# Mutating a minibinder against a Parvimonas PqqD family protein

The starting design is a 92-residue minibinder, and its target is a PqqD family protein from Parvimonas, possibly a single domain of it.

Target: MNDIAFIKPQSFLSWQILEDRVIIKNEKDQSYFEFKDTGFEIIRMILCEEVNIRLIVDRISKIYNVDFNVLLSDVEEFLSNLIKDKLVYI

Starting design: NNPSEDEEFELYAALARAAKVGPSGSGKSSSKKYTFKELVKSRLKELKENGFLDDEELLKEVESLDFDDHKKVLKYMKKVLDAVIEEVKKRQ

Backbone model:
Amino acid sequence: MNDIAFIKPQSFLSWQILEDRVIIKNEKDQSYFEFKDTGFEIIRMILCEEVNIRLIVDRISKIYNVDFNVLLSDVEEFLSNLIKDKLVYI
Amino acid sequence: NNPSEDEEFELYAALARAAKVGPSGSGKSSSKKYTFKELVKSRLKELKENGFLDDEELLKEVESLDFDDHKKVLKYMKKVLDAVIEEVKKRQ
């Protein structure tokens, strides 16, 4: 995955950021998503900031005190699923 | 926030704000794609498990509700929200 490109939300999303989760509606296909825990932190960054995968992994690794390379693999998989579900693009 | 014209989605967000549940504890991130009925049912289960909703008739009503009838869905969700708000007030 290109680790310096910004990850951007698709323009056809509606979303609300709550204290413990993000809820998203894909307005193109009328599907819904809810993100908690680590997914909440990741999607909140993408919706609110210009972030790349390196910055995401760095921030999450500090929150959970997890090795960068182990976390990178998990974050890459999560982001790939977001792309597959038409929520974000690089 | 990027709000929707979908009144049901906005009411779901209000329901999620009304009763805060603690962390799930899983720690592992995954995405799950929901229909709106599935999303509502998932939230109802969470509310019941955390003691915010114990009305069994209201919980059963979601199973027979026609989610294509948006007026009925909104009415139902408002009943659920009212019940949850009442329970939250009892805990204060």
């Amino acid at each position: 995955m290109n680790d310096i490109a910004f990850i951007k939300p698709q323009s056809f999303l509606s979303w609300q950021i709550l204290e413990d989760r993000v809820i998203i509606k894909n307005e193109k296909d009328q599907s819904y998503f809810e993100f908690k825990d680590t997914g909440f932190e990741i999607i909140r960054m993408i919706l609110c900031e210009e972030v790349n995968i390196r910055l995401i992994v760095d921030r999450i690794s500090k929150i959970y005190n997890v090795d960068f390379n182990v976390l990178l693999s998990d974050v890459e998989e999560f982001l790939s699923n977001l792309i597959k579900d038409k929520l974000v693009y690089i | 926030n990027n709000p929707s014209e979908d009144e049901e989605f906005e009411l779901y967000a209000a329901l999620a704000r009304a009763a805060k549940v603690g962390p799930s504890g899983s720690g592992k991130s995954s995405s799950k794609k929901y229909t709106f009925k599935e999303l509502v049912k998932s939230r109802l289960k969470e509310l019941k498990e955390n003691g915010f909703l114990d009305d069994e008739e209201l919980l059963k009503e979601v199973e027979s509700l026609d989610f294509d009838d948006h007026k009925k869905v909104l009415k139902y969700m408002k009943k659920v929200l009212d019940a949850v708000i009442e329970e939250v007030k009892k805990r204060q």

All structures and outcomes here are computed predictions, and real binding may differ.

The binder's first helix lies across target strand residues Q16, I23 and Y32. A long loop then passes the target's helices near T38, F78 and D85 and pairs its backbone with Y32. The second helix meets target Y32, E34, R21 and K36. Mutated positions below are always the binder's, and the residues they touch are the target's.

## Mutant 1

Three loop residues change: V to A at position 21, P to H at 23 and Y to F at 34. V21 grazes target D20 and R21, P23 grazes D37, and Y34 packs and pairs backbones with Y32.

Relative to the starting design, the model suggests these mutations strongly disfavor complex formation. A21 and F34 keep the old contacts, while H23 has no steady partner. So small a contact change does not explain the drop.

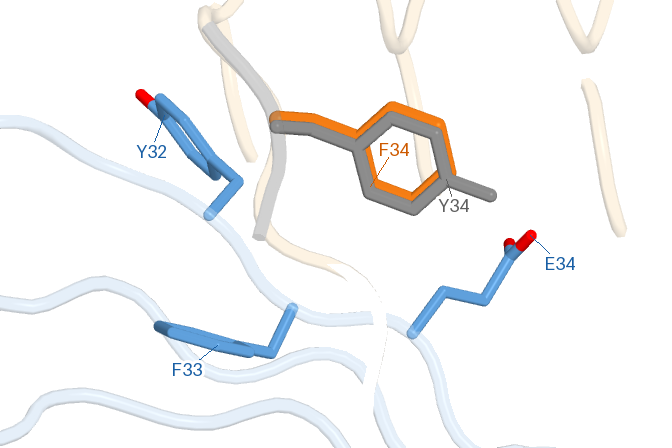
Y to F at position 34 near target Y32, F33 and E34, with the old side chain gray, the new one orange and the target blue. In every panel, a dashed line is a polar contact in that particular model; the discussion ignores those that don't recur across predictions.

## Mutant 2

Y to F at position 34 returns, with F to W at 36 and L to V at 39 in the second helix. All three original residues rest on target Y32, and L39 also reaches E34.

Predicted affinity is severely compromised, and no reliable complex emerges. Resizing two side chains around Y32 may spoil the fit.

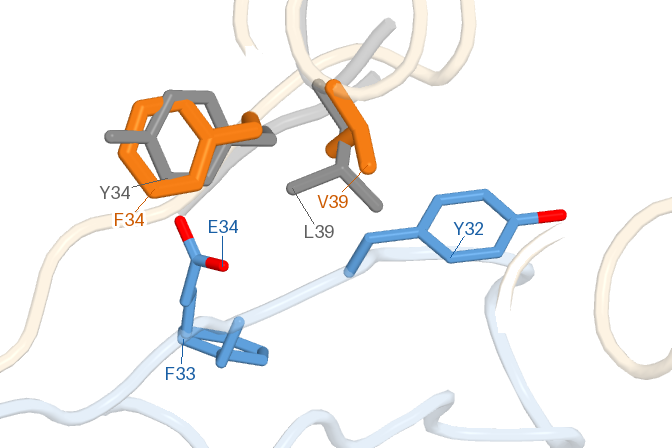
Y to F at position 34 and L to V at 39, with target Y32, F33 and E34.

## Mutant 3

The helices take E to D at position 10, R to K at 17 and R to Y at 43. E10 and R17 hydrogen-bond to target Q16, R17 also packs on L18, and R43 sits near the similarly charged R21.

This binder is expected to bind less tightly. D10 keeps its bond and Y43 lies against R21, but K17 retains only L18. The lost Q16 bond may contribute, though nothing isolates it.

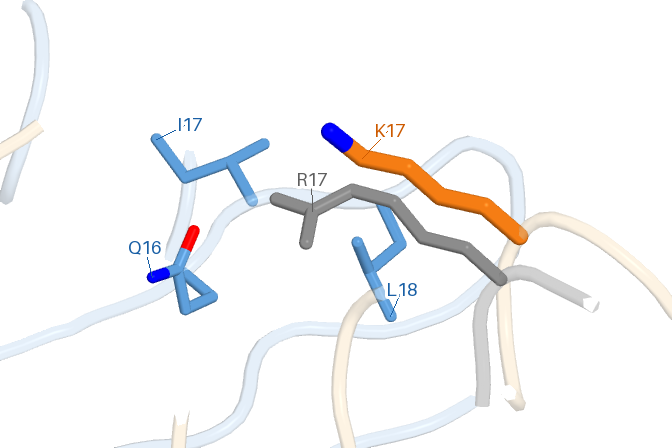
R to K at position 17, with target Q16, I17 and L18.

## Mutant 4

This mutant pairs R to F at position 17 with K to L at 20. R17 engages target Q16 and L18, while loop residue K20 brushes E19.

The variant is predicted to be a far weaker binder, and the model cannot place it confidently. Removing two positive charges near the target's acidic E19 and D20 is a plausible cause.

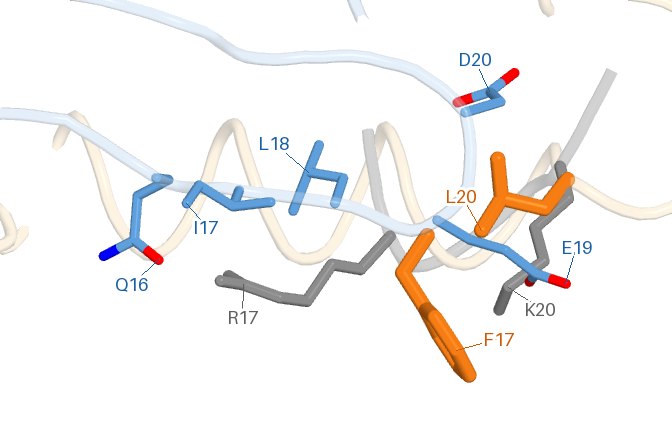
R to F at position 17 and K to L at 20, with target Q16 through D20.

## Mutant 5

Y to F at position 34 now stands alone, removing the hydroxyl from a ring that rests on target Y32.

The modelled grip neither tightens nor loosens appreciably. F34 keeps the packing and backbone bond, so the hydroxyl looks dispensable, and the losses in mutants 1 and 2 probably involve their other mutations. The starting design stays.

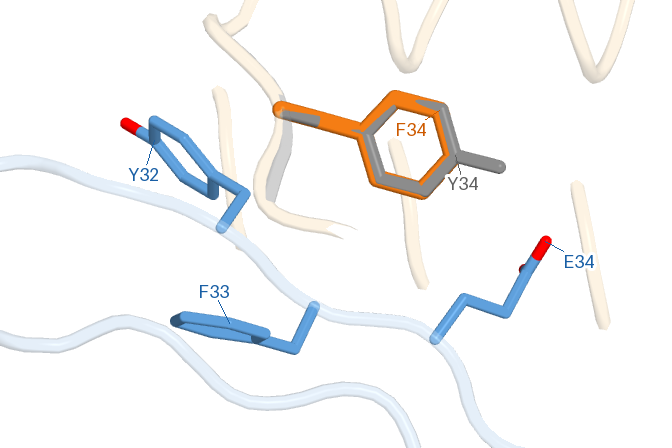
Y to F at position 34, with target Y32, F33 and E34.

## Mutant 6

The mutation is A to L at position 13, where the first helix sets a methyl group against target Q16.

Incorporating it is predicted to boost affinity. L13 touches both Q16 and I23, and probably buries more nonpolar surface, although binder F9 leaves target S14 and W15. This becomes the best design so far.

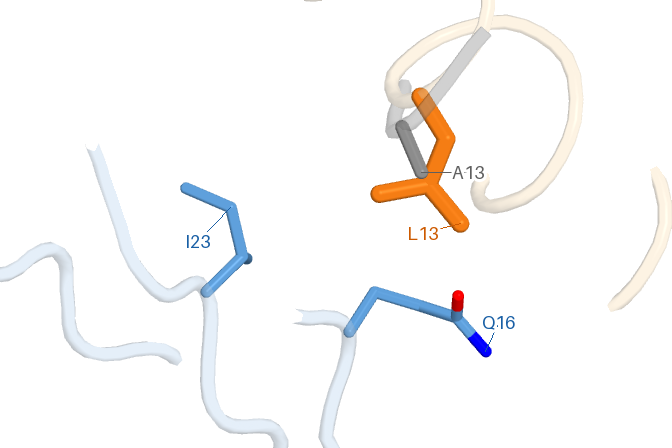
A to L at position 13, with target Q16 and I23.

## Mutant 7

Next is T to V at position 35, a loop residue that only skims target Y32.

Relative to the best design so far, computed complex formation seems essentially unaffected. V35 is similar in shape and equally peripheral, which may explain why. It is not kept.

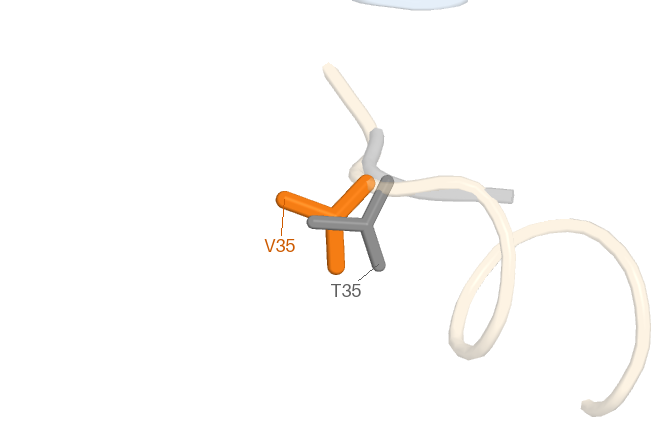
T to V at position 35, with no target residue close enough to draw.

## Mutant 8

Y to L at position 34 replaces the ring lying on target Y32 with an aliphatic side chain.

Predicted affinity is about unaltered. L34 preserves the packing and backbone bond, suggesting that no ring is needed. The mutation is set aside.

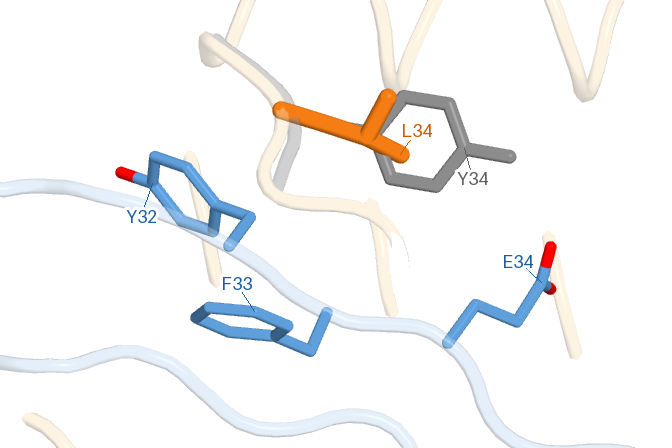
Y to L at position 34, with target Y32, F33 and E34.

## Mutant 9

The long loop takes G to P at position 27, S to V at 31 and Y to M at 34. G27 grazes target T38, S31 touches F35 and hydrogen-bonds to D85, and Y34 lies along Y32.

The binder is now expected to bind more tightly. V31 nestles among target F33, F35, F78, N81, L82 and D85. P27 makes a backbone hydrogen bond to T38, and M34 keeps the Y32 backbone bond while packing on F33. Filling a largely hydrophobic pocket is a likely benefit, but the mutations share the credit. All three carry forward.

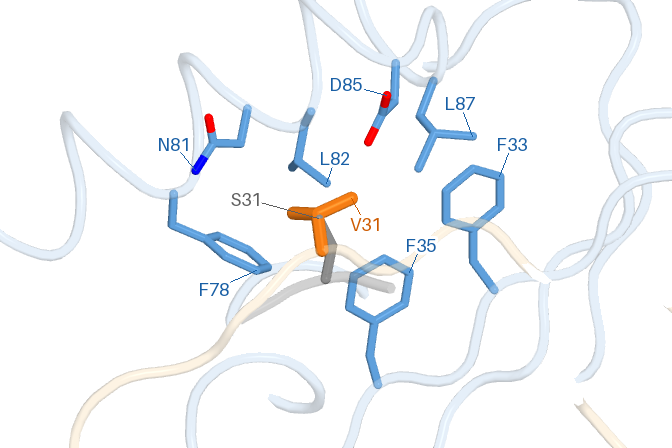
S to V at position 31, with target F33, F35, F78, N81, L82, D85 and L87.

## Mutant 10

V to R at position 21 puts a charge where valine lightly touches target D20 and R21.

In predicted binding, the variant is much the same as the best design so far. The new arginine forms a salt bridge with target D37 but also approaches target R21, so attraction and repulsion may cancel. Valine stays.

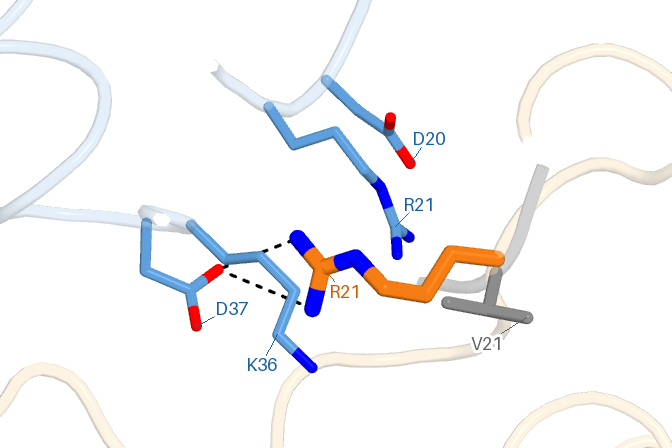
V to R at position 21, with target D20, R21, K36 and D37.

## Mutant 11

E to K at position 5 accompanies L to D at 39. E5, in the first helix, hardly reaches target Q30, while L39 packs against Y32.

The modelled grip loosens sharply, leaving no trustworthy placement. Aspartate may be costly beside an aromatic ring and the acidic target E34. Mutant 2 also altered L39 and fared badly, though neither isolates it.

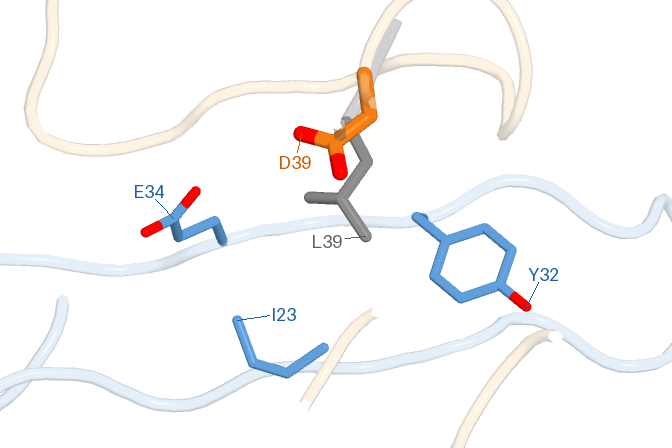
L to D at position 39, with target I23, Y32 and E34.

## Mutant 12

The mutations are N to A at position 1, E to V at 5 and E to D at 46. N1 has no steady contact at this stage, and E5 grazes target Q30. E46 forms salt bridges with R21 and K36, close to E34.

Incorporating them is expected to reduce affinity. A1 stays free, V5 skims target K25 and Y32, and D46 keeps only the R21 bridge. Aspartate may be too short to serve both partners.

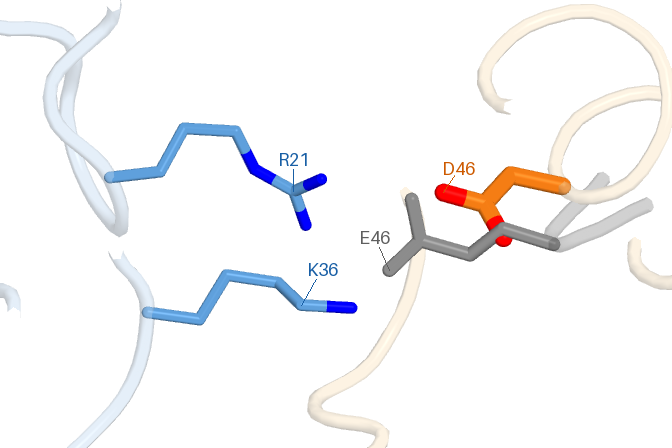
E to D at position 46, with target R21 and K36.

## Mutant 13

The loop receives S to G at positions 24 and 29, and V to L at 31. S24 hydrogen-bonds to target D37, S29 bonds to the G39 backbone and touches F78, and V31 occupies the pocket.

Relative to the best design so far, these mutations seem to disfavor the modelled complex. G24 keeps only a backbone bond, G29 loses its contacts, and L31 misses F78. Lost anchors and a floppier loop could both contribute.

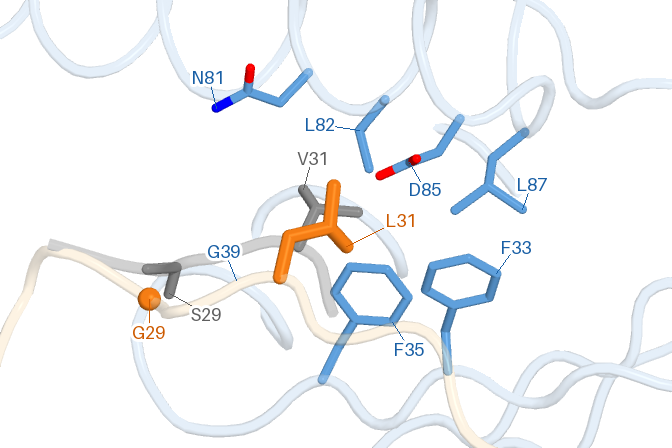
V to L at position 31 and S to G at 29, with target F33, F35, G39, N81, L82, D85 and L87.

## Mutant 14

A to L at position 16 joins S to K at 30. A16, in the first helix, barely reaches target L18, and loop residue S30 skims F35 and F78.

Predicted affinity is improved. L16 packs against target L18, R21 and I23, while K30 remains peripheral. The added nonpolar contact is the likelier reason, though it is not tested alone. Both mutations enter the best design so far.

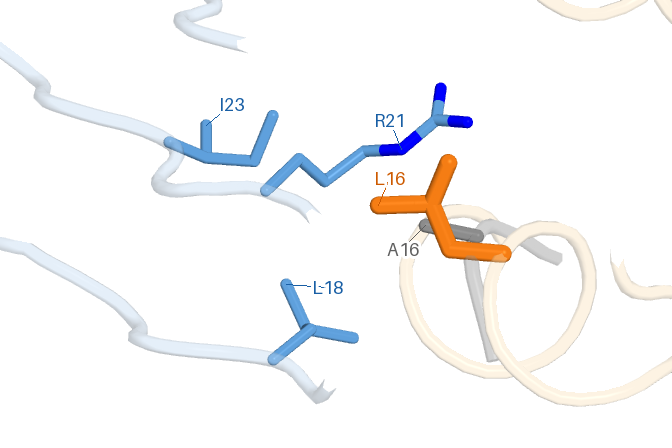
A to L at position 16, with target L18, R21 and I23.

## Mutant 15

This mutant combines V to Y at position 31, K to L at 33 and F to L at 36. V31 fills the pocket, K33 forms a salt bridge with target D29 and touches S31 and F33, and F36 rests on Y32.

The binder is expected to bind less tightly. Y31 keeps the pocket contacts and adds hydrogen bonds, and L36 still meets Y32. However, L33 retains only F33, and binder S29 loses its G39 bond. The missing salt bridge or a displaced loop may outweigh the gains.

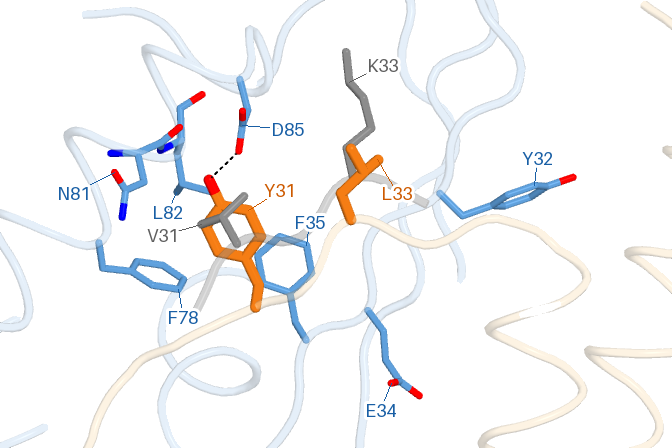
V to Y at position 31 and K to L at 33, with target Y32, E34, F35, F78, N81, L82 and D85.

## Mutant 16

The loop takes P to A at position 27, K to R at 28 and K to L at 33. P27 bonds through its backbone to target T38, K28 lies against D74, and K33 pairs with D29.

The variant is a weaker binder by prediction. R28 gains a salt bridge with D74, but A27 loses T38 and L33 loses D29. The latter loss recurs from mutant 15, hinting that this charge pair matters.

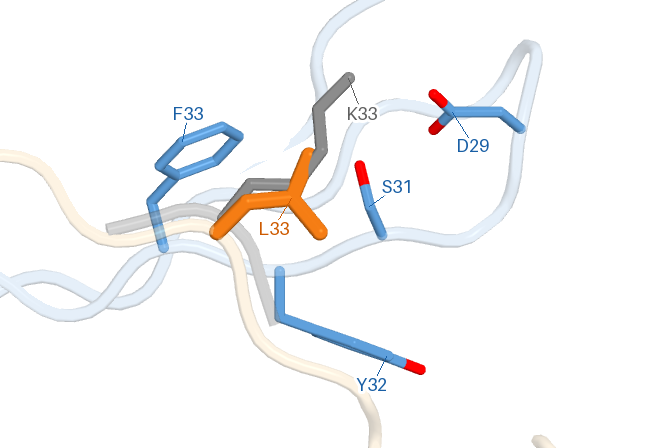
K to L at position 33, with target D29, S31, Y32 and F33.

## Mutant 17

K to R at position 32 changes a loop residue that just brushes target Y32 and F33.

The computed grip is about unchanged. R32 has the same charge and marginal contacts, so it probably adds little. Lysine stays.

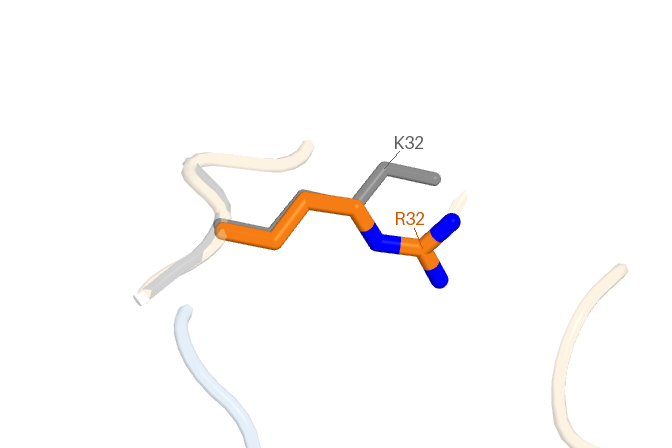
K to R at position 32, with no target residue close enough to draw.

## The resulting design

The best design overall is mutant 14: NNPSEDEEFELYLALLRAAKVGPSGSPKSKVKKMTFKELVKSRLKELKENGFLDDEELLKEVESLDFDDHKKVLKYMKKVLDAVIEEVKKRQ

It carries A to L at positions 13 and 16, G to P at 27, S to K at 30, S to V at 31 and Y to M at 34. It is predicted to bind far better than the starting design, with a confidently modelled interface.

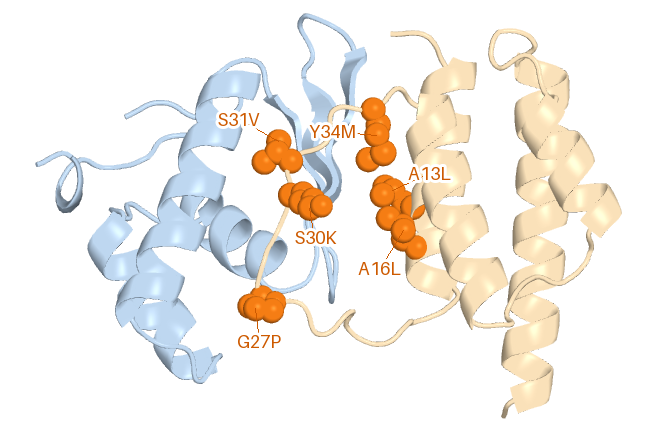
The final complex, with the target pale blue, the binder pale orange and side chains that differ from the start as orange spheres.

## What this target wants

The predictions favor nonpolar packing in three places. Binder F9, Y12, L13 and L16 cover the patch around target Q16, L18 and I23, with leucine apparently preferable to alanine at 13 and probably 16. Binder V31 suits the pocket lined by target F33, F35, F78 and L82, where larger residues appear only in mutants predicted to be weaker. Binder F36 and L39 rest on target Y32, beside a backbone bond from position 34 that tolerates several hydrophobic side chains.

Around these, the predictions favor keeping the binder's polar anchors: S24 to target D37, the P27 backbone to T38, S29 to G39, K33 to D29, and E46 to R21 and K36. They caution against glycines replacing the loop's serine anchors, a short or charged residue at 39, and losing the positive charges at 17 and 20, though these warnings all come from combined mutations. Conservative swaps at peripheral positions 32 and 35 offer no predicted gain.